# Tuning a nanobody against a GGDEF domain protein

The starting design is a nanobody that sits against a largely helical surface of a GGDEF domain-containing protein from an Actinomycetes bacterium.

Target: MKNITEIQNAIYFVNDGETDLLTGSMSPNLFNQFVRRDAELADRNGTKLAIISVKIKINELVPSEILDNQINTITSDVESLLIKLSFQLSKAIRQSDCLARTSKLGFWILVTYENINNLEVLISRILEKTSIPTVINFIPRSGNQTQLSWYENIDNSHFN

Starting nanobody: EVQLVESGGGLVQAGDSLRLSCTASGRTSNIRYMAWFRQAPGKEREFVSVIFWQYLVGDYADSVRGRFSISADSAKNTVYLQMNSLKPEDTAVYYCAVLESRGGRNPLDAKNYDHWGQGTQVTVSS

This is the structural model for those sequences.
């Protein structure tokens, strides 16, 4: 008997330094460059930044018990849902927003906003346009927070 | 059970560049941070640079910011430290380290790191 961890380990998560090869979204390296650029601009002009984290609820998509001969099929199905999710996200966000695949099951979206209500409207549009069960969190950038510290907060929000 | 091997150290003149490498082997699936620390004779080990492995975002000590650059090759489990505009004050043994925990431990603090390499000597002559 196999568990969700074995499915997660098998999921394809490879990029060429710019583009995620499964989904076509940005790689982490490219995303980091845009985050650095936008943070520098935000520090100069007072623009507010946030990262929206979108992660597939894999436990709602796979059987509670997984047989050895099901691993490849379930892995392929999850990969197809990631491709679909990436496309749906790309249609829900603005052209100025950046979408990257940052984990085997999830995406980060870099956004600017003026107030929290604007951010909540965008999150509502993402939920409306996506058909796949997801966990969505967001973490605004605090003051002149370092990129590493900001990412640490985002990463921690998915595990509590 | 994580082994770290540093390479790339040497003797150079002030203003020169060096590139350090650190390769992780063994059970590497739990790496959260990889970092460089250094220790000059008679001094305590000090933070140099860190990379958040999952997201490949780095940070630096103020003394090296703008001169040093950290990067990674995920396929090779290797982190690099590109050191430019070297100064005699950069002379030290450089250590690679891995922090595996998610428990909110500060990655800039050497005491929080779980695994260490043997070190590679960098000597910058004036």
């Amino acid at each position: 008997m196999k568990n969700i961890t074995e499915i997660q380990n098998a999921i394809y998560f490879v990029n060429d330094g710019e583009t995620d090869l499964l989904t076509g979204s940005m790689s982490p390296n490219l995303f980091n460059q845009f985050v650095r650029r936008d943070a520098e601009l935000a520090d100069r002009n007072g623009t507010k930044l946030a990262i929206i984290s979108v992660k597939i609820k894999i436990n709602e998509l796979v059987p509670s018990e997984i047989l050895d001969n099901q691993i490849n099929t379930i892995t392929s199905d999850v990969e197809s849902l990631l491709i679909k999710l990436s496309f749906q996200l790309s249609k829900a966000i603005r052209q100025s927003d950046c979408l990257a695949r940052t984990s085997k099951l999830g995406f980060w979206i870099l956004v600017t906003y003026e107030n929290i209500n604007n951010l909540e409207v965008l999150i509502s549009r993402i939920l409306e346009k996506t058909s796949i069960p997801t966990v969505i969190n967001f973490i605004p950038r605090s003051g002149n927070q370092t990129q590493l510290s900001w990412y640490e907060n985002i990463d921690n929000s998915h595990f509590n | 059970e994580v082994q770290l091997v540093e390479s790339g150290g040497g003797l150079v003149q002030a203003g020169d560049s060096l590139r350090l490498s650190c390769t992780a082997s063994g059970r590497t699936s739990n790496i959260r941070y990889m970092a460089w620390f250094r220790q000059a004779p008679g001094k305590e080990r000090e933070f140099v640079s860190v990379i958040f492995w999952q997201y490949l975002v780095g940070d630096y000590a103020d003394s090296v910011r703008g001169r040093f650059s950290i990067s990674a090759d995920s396929a090779k489990n290797t982190v690099y430290l590109q050191m430019n505009s070297l100064k005699p004050e950069d002379t030290a043994v450089y250590y690679c380290a891995v922090l595996e925990s998610r428990g909110g431990r500060n990655p800039l603090d050497a005491k929080n790191y779980d695994h260490w390499g043997q070190g590679t000597q960098v000597t910058v002559s004036s």

Numbering runs sequentially along each chain, not by an antibody scheme. The nanobody's CDR2 loop lies against the target's L148, Y151, E152 and D155 and reaches over to N32, T102 and W108. Arginines from CDR1 and CDR3 form salt bridges with the target's D155.

Every structure and binding change here is computed, and none is measured. Each variant is compared with the parent sequence, the best design up to that point.

## 1. D to N at position 59, R to L at position 105

D59 in CDR2 rests against the target's L148, while R105 in CDR3 grazes its E152. For this pair of mutations, the model expects binding to fall sharply. The variant has no reliable placement on the target, and neither mutation can be blamed individually. The parent stays.

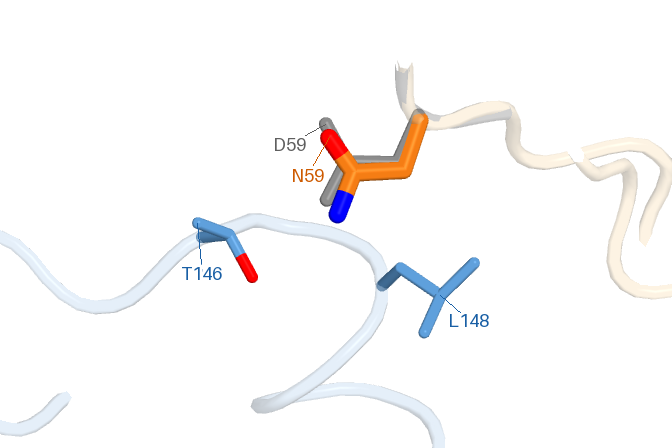
D to N at position 59, overlaid on the parent's pose near T146 and L148, with the old side chain gray, the new one orange and target residues blue. Each close-up shows one of several predicted models, with close polar atoms joined by dashes; the text goes by what most predictions agree on, which may be fewer bonds.

## 2. R to N at position 105

This time R105, with its glancing contact to the target's E152, changes alone. With asparagine here, the target is predicted to find the nanobody a tighter partner. N105 makes no lasting contact with the target, so the contacts don't explain the gain. This variant becomes the parent.

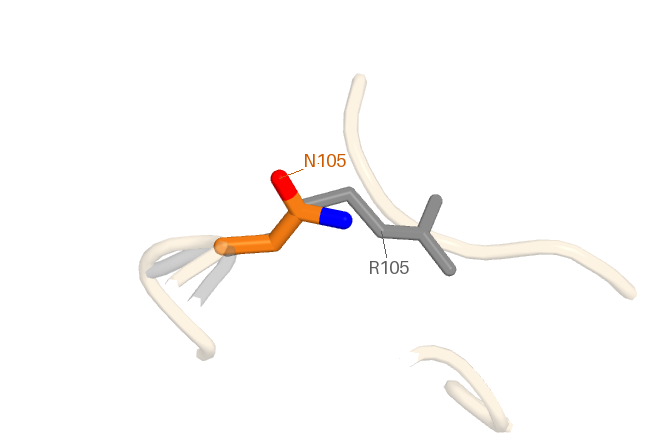
R to N at position 105, with no target residue near enough to draw.

## 3. Y to F at position 33, P to N at position 107

Y33 in CDR1 leans on the target's L148 and E152 and hydrogen bonds to the latter. P107 in CDR3 only brushes those residues. Together, the mutations probably improve binding, according to the model.

F33 still lies against E152, without the hydrogen bond, and N107 touches as lightly as the proline did. Nearby, the binder's R32 gains a salt bridge to E152 and its F52 reaches L148. This variant alone can't divide the credit, and both mutations carry forward.

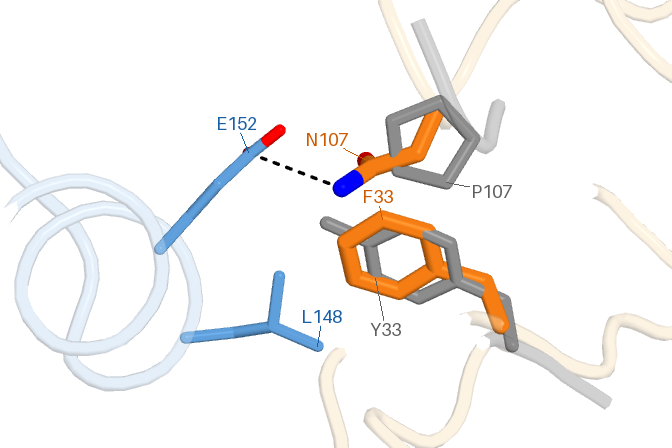
Y to F at position 33 and P to N at position 107, beside the target's L148 and E152.

## 4. Y to K at position 55

Y55 in CDR2 nestles against the target's T102, W108, Y151 and D155. It hydrogen bonds to D155, and its backbone bonds to the target's N32. On the prediction, I'd call lysine a heavy loser for binding. The model finds no convincing pose, perhaps because a thin, charged chain cannot replace a ring between aromatic neighbors. Y55 stays.

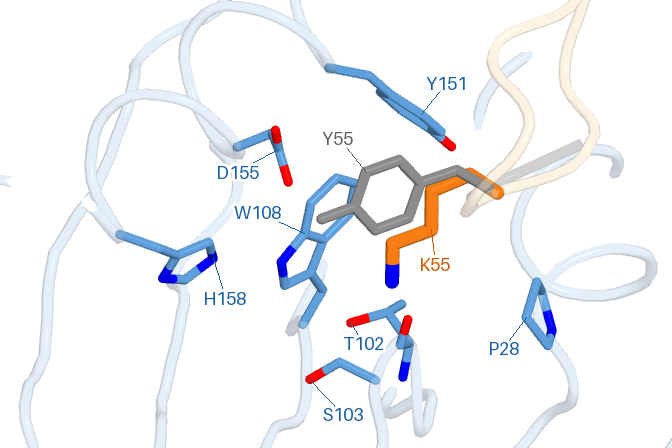
Y to K at position 55, overlaid on the parent's pose near the target's T102, W108, Y151 and D155.

## 5. Y to R at position 55

Arginine now replaces the same tyrosine, next to the target's W108, Y151 and D155. The computed consequence for complex formation is a large loss.

R55 looks plausible locally: it contacts W108 and Y151, forms a salt bridge with D155 and hydrogen bonds to the target's N32 and the backbone of T102. But the binder's R32 loses its bridge to D155, and its Q54 and L56 lose their hydrogen bonds. The new contacts seem to come at the neighbors' expense, and the parent stays.

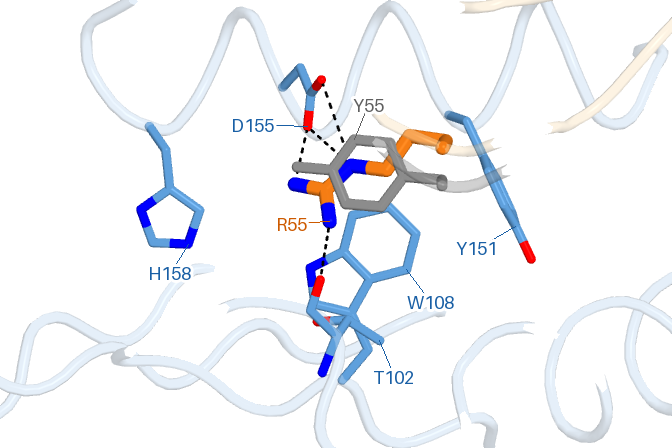
R in place of Y at position 55, among the target's T102, W108, Y151 and D155.

## 6. F to Y at position 33

F33 lies against the target's E152, and this mutation restores its hydroxyl. If you make it, predicted binding stays put. Y33 regains the hydrogen bond to E152, while the binder's R32 loses its bridge to that residue. Since either ring serves, the gain in variant 3 more likely comes from N107. The parent keeps F33.

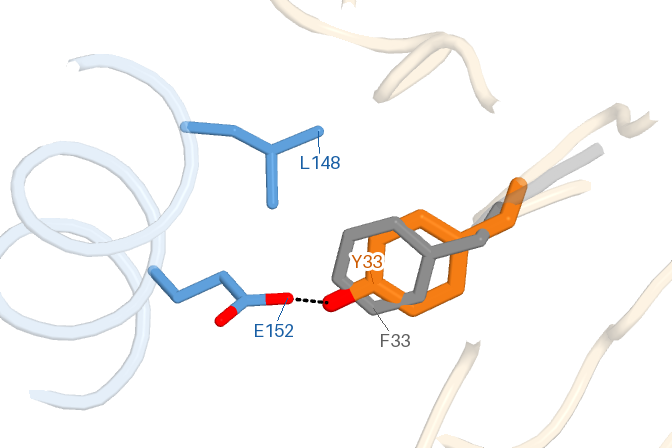
F to Y at position 33, next to the target's L148 and E152.

## 7. Y to W at position 55

Tryptophan puts a larger ring where Y55 meets the target's T102, W108, Y151 and D155. The model expects binding to drop steeply. W55 keeps the first three neighbors and the backbone bond to the target's N32, but loses D155. The binder's Q54 and L56 again lose their hydrogen bonds, suggesting that the extra bulk unsettles the loop. Tyrosine remains.

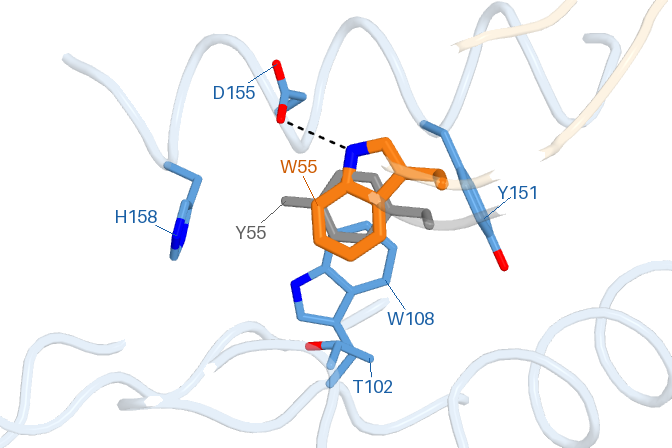
Y to W at position 55, with the target's T102, W108, Y151 and D155.

## 8. Y to V at position 55

Valine swaps the ring that rests on the target's W108 and Y151 for a small, branched side chain. The target is predicted to find this a far looser partner. No dependable pose emerges. Valine is probably too short to fill the space and cannot hydrogen bond to the target's D155, so the parent stays.

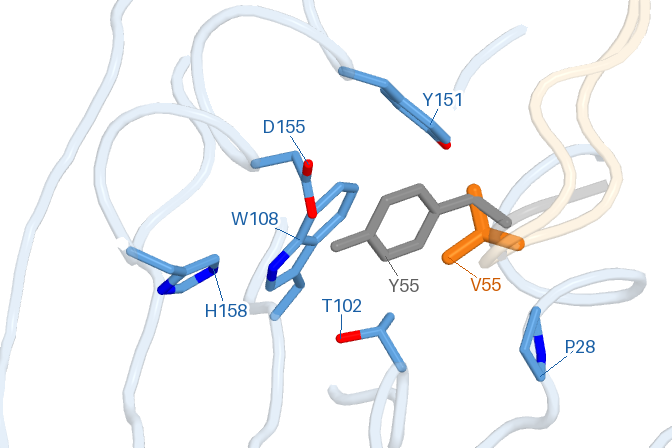
Y to V at position 55, overlaid on the parent's pose near the target's W108, Y151 and D155.

## 9. V to L at position 57

V57 in CDR2 sits against the target's Q147, L148 and Y151. Judging by the model, leucine probably improves binding. L57 keeps those contacts and also reaches the target's N32. The longer nonpolar side chain likely covers this patch more fully, and the variant becomes the parent.

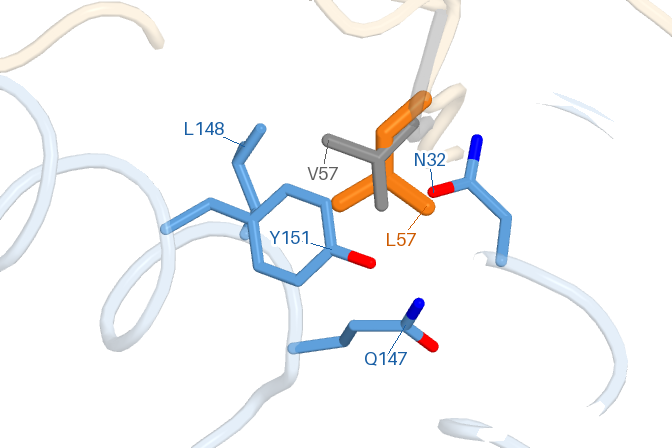
V to L at position 57, against the target's N32, Q147, L148 and Y151.

## 10. Y to I at position 55

Isoleucine replaces the tyrosine that spans the target's T102, W108, Y151 and D155. I'd call it a big predicted loser for binding. The model cannot settle on a pose, suggesting that a nonpolar branch is no substitute for a flat ring with a polar tip. The parent stays.

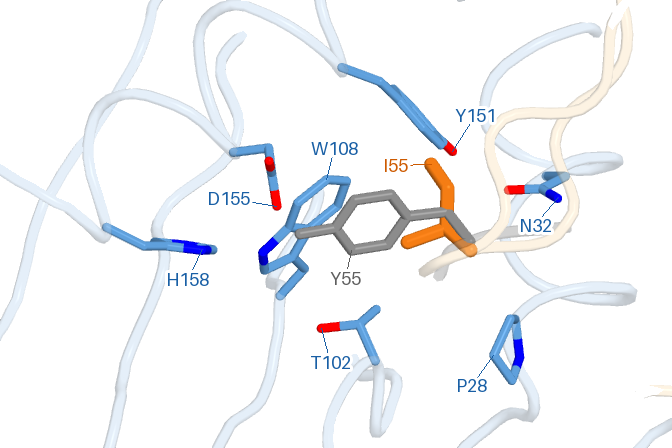
Y to I at position 55, overlaid on the parent's pose near the target's T102, W108, Y151 and D155.

## 11. F to K at position 33

This mutation puts a positive charge where F33 touches the target's acidic E152. The modelled result is a loss of binding.

K33 does form a salt bridge with E152, while the binder's R32 loses its own. Tyrosine displaced that same bridge at no apparent cost, so the likelier problem is the missing ring, or an extra positive charge beside R32. F33 stays.

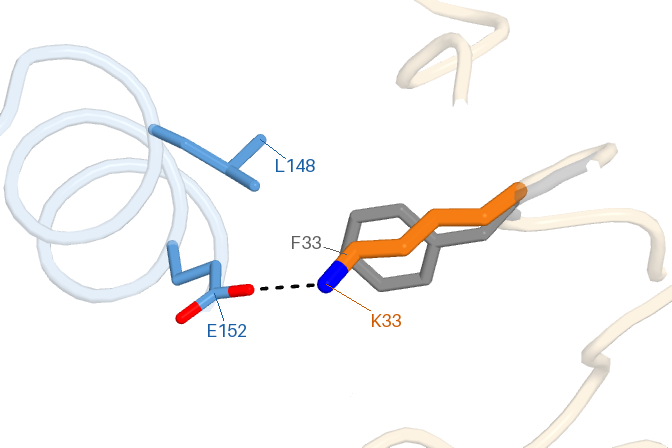
F to K at position 33, beside the target's L148 and E152.

## 12. R to H at position 102

The binder's R102, in CDR3, forms a salt bridge with the target's D155 and leans on F159. If you put histidine here, predicted binding barely moves. H102 keeps the F159 contact without the bridge, which therefore seems dispensable. The parent keeps its arginine.

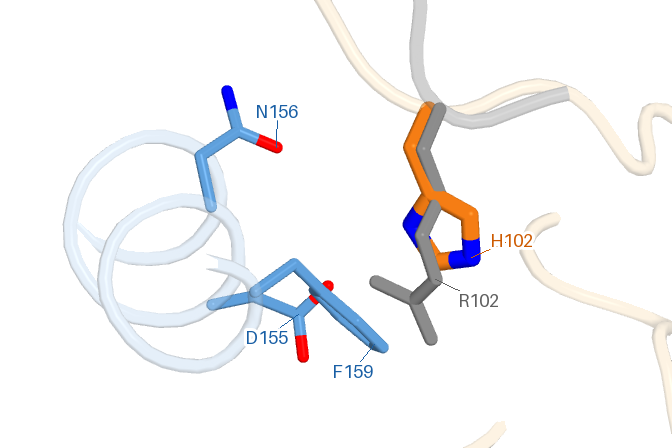
R to H at position 102, near the target's D155, N156 and F159.

## 13. F to R at position 52

F52 in CDR2 lies across the target's L148, Y151, E152 and D155. For arginine, the model expects binding to fall a long way, and it offers no trustworthy pose. Despite the acidic residues, this spot probably needs a broad nonpolar face against the helix. F52 remains.

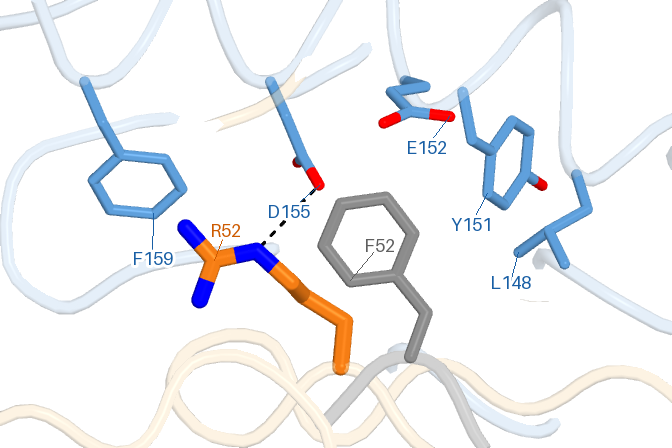
F to R at position 52, with the target's L148, Y151, E152, D155 and F159.

## 14. S to D at position 29

S29 in CDR1 has no consistent contact with the target. With aspartate here, the target is expected to find the nanobody an essentially unchanged partner. D29 stays clear of the interface too, which likely explains the indifference. The parent is unchanged.

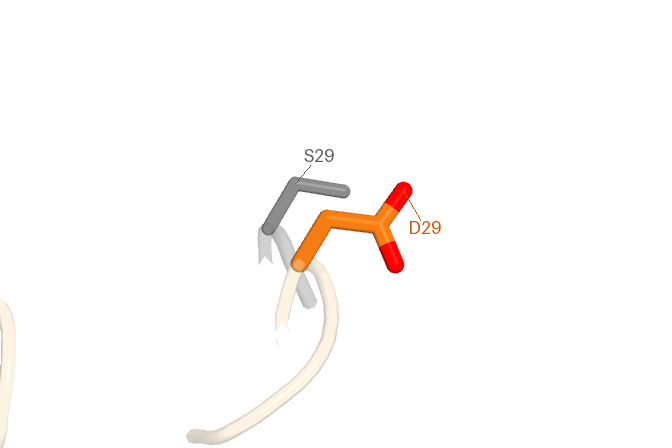
S to D at position 29, with no target residue close enough to show.

## 15. F to Y at position 33, L to R at position 56

F33 touches the target's E152, and the backbone of L56 in CDR2 hydrogen bonds to the target's N32. In the model, this combination probably impairs binding.

Y33 hydrogen bonds to E152, but R56 loses the backbone bond and only skims the target's N29 and N32. The binder's R102 loses its bridge to D155, and its N107 loses a hydrogen bond that it makes to E152 in the current parent. Y33 was neutral in an earlier parent, so suspicion falls on R56, though it is not tested alone. Neither mutation is kept.

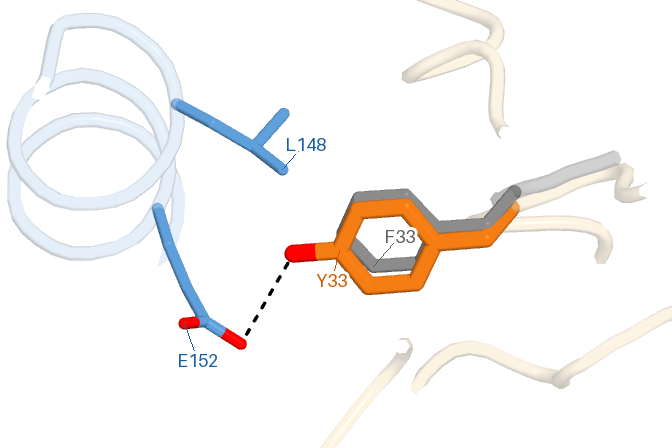
F to Y at position 33, alongside the target's L148 and E152.

## 16. Y to L at position 55

Leucine takes over from the tyrosine that contacts the target's W108 and Y151 and hydrogen bonds to D155. Going by the prediction, I'd call it a major loser for binding. No credible pose appears. As with valine and isoleucine, nonpolar bulk alone seems insufficient, and Y55 stays.

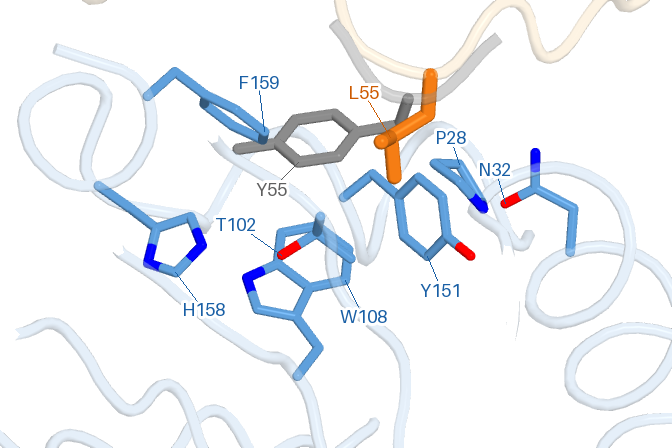
Y to L at position 55, overlaid on the parent's pose near the target's T102, W108 and Y151.

## 17. N to E at position 107

N107 hydrogen bonds to the target's E152. The computed effect of glutamate on complex formation is no real difference. E107 rests against the target's L148 but brings a like charge close to E152, and the binder's R32 loses its bridge there. The new packing may offset the repulsion. The parent keeps N107.

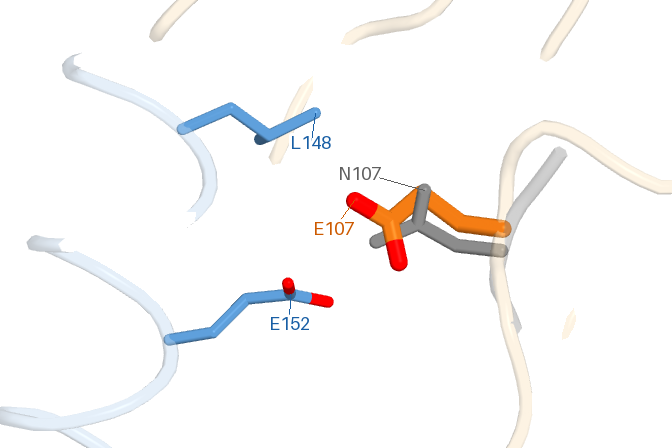
N to E at position 107, near the target's L148 and E152.

## What this target wants

The best design is variant 9, with Y to F at position 33, V to L at 57, R to N at 105 and P to N at 107. Its modelled interface is confident, and its predicted binding is far better than the starting design's.

Final nanobody: EVQLVESGGGLVQAGDSLRLSCTASGRTSNIRFMAWFRQAPGKEREFVSVIFWQYLLGDYADSVRGRFSISADSAKNTVYLQMNSLKPEDTAVYYCAVLESRGGNNNLDAKNYDHWGQGTQVTVSS

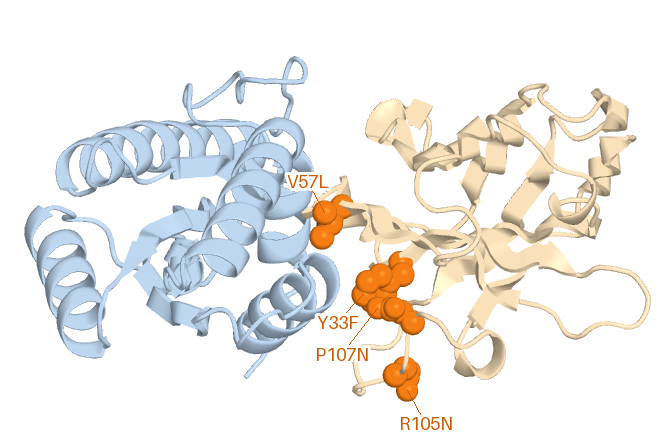
The final complex, with the target pale blue, the binder pale orange and the mutated side chains as orange spheres.

The predictions favor an interface carried by CDR2. Position 55 wants tyrosine, apparently for a ring that fits against the target's W108 and Y151 and a hydroxyl that reaches D155. Position 52 favors phenylalanine over arginine, and position 57 leucine over valine. The backbone bonds involving Q54 and L56 look worth preserving.

Around this core, the predictions favor an aromatic ring at position 33 and asparagine over arginine at 105. They accept asparagine or glutamate at 107, arginine or histidine at 102, and serine or aspartate at 29. The binder's R32 pairs with the target's D155 in the best design but is never mutated, so its importance is untested.

Above all, the predictions argue against replacing Y55, or adding positive charges just because the target's helix is acidic. At binder positions 33, 52 and 55, a well-fitting ring beats every positively charged replacement tried.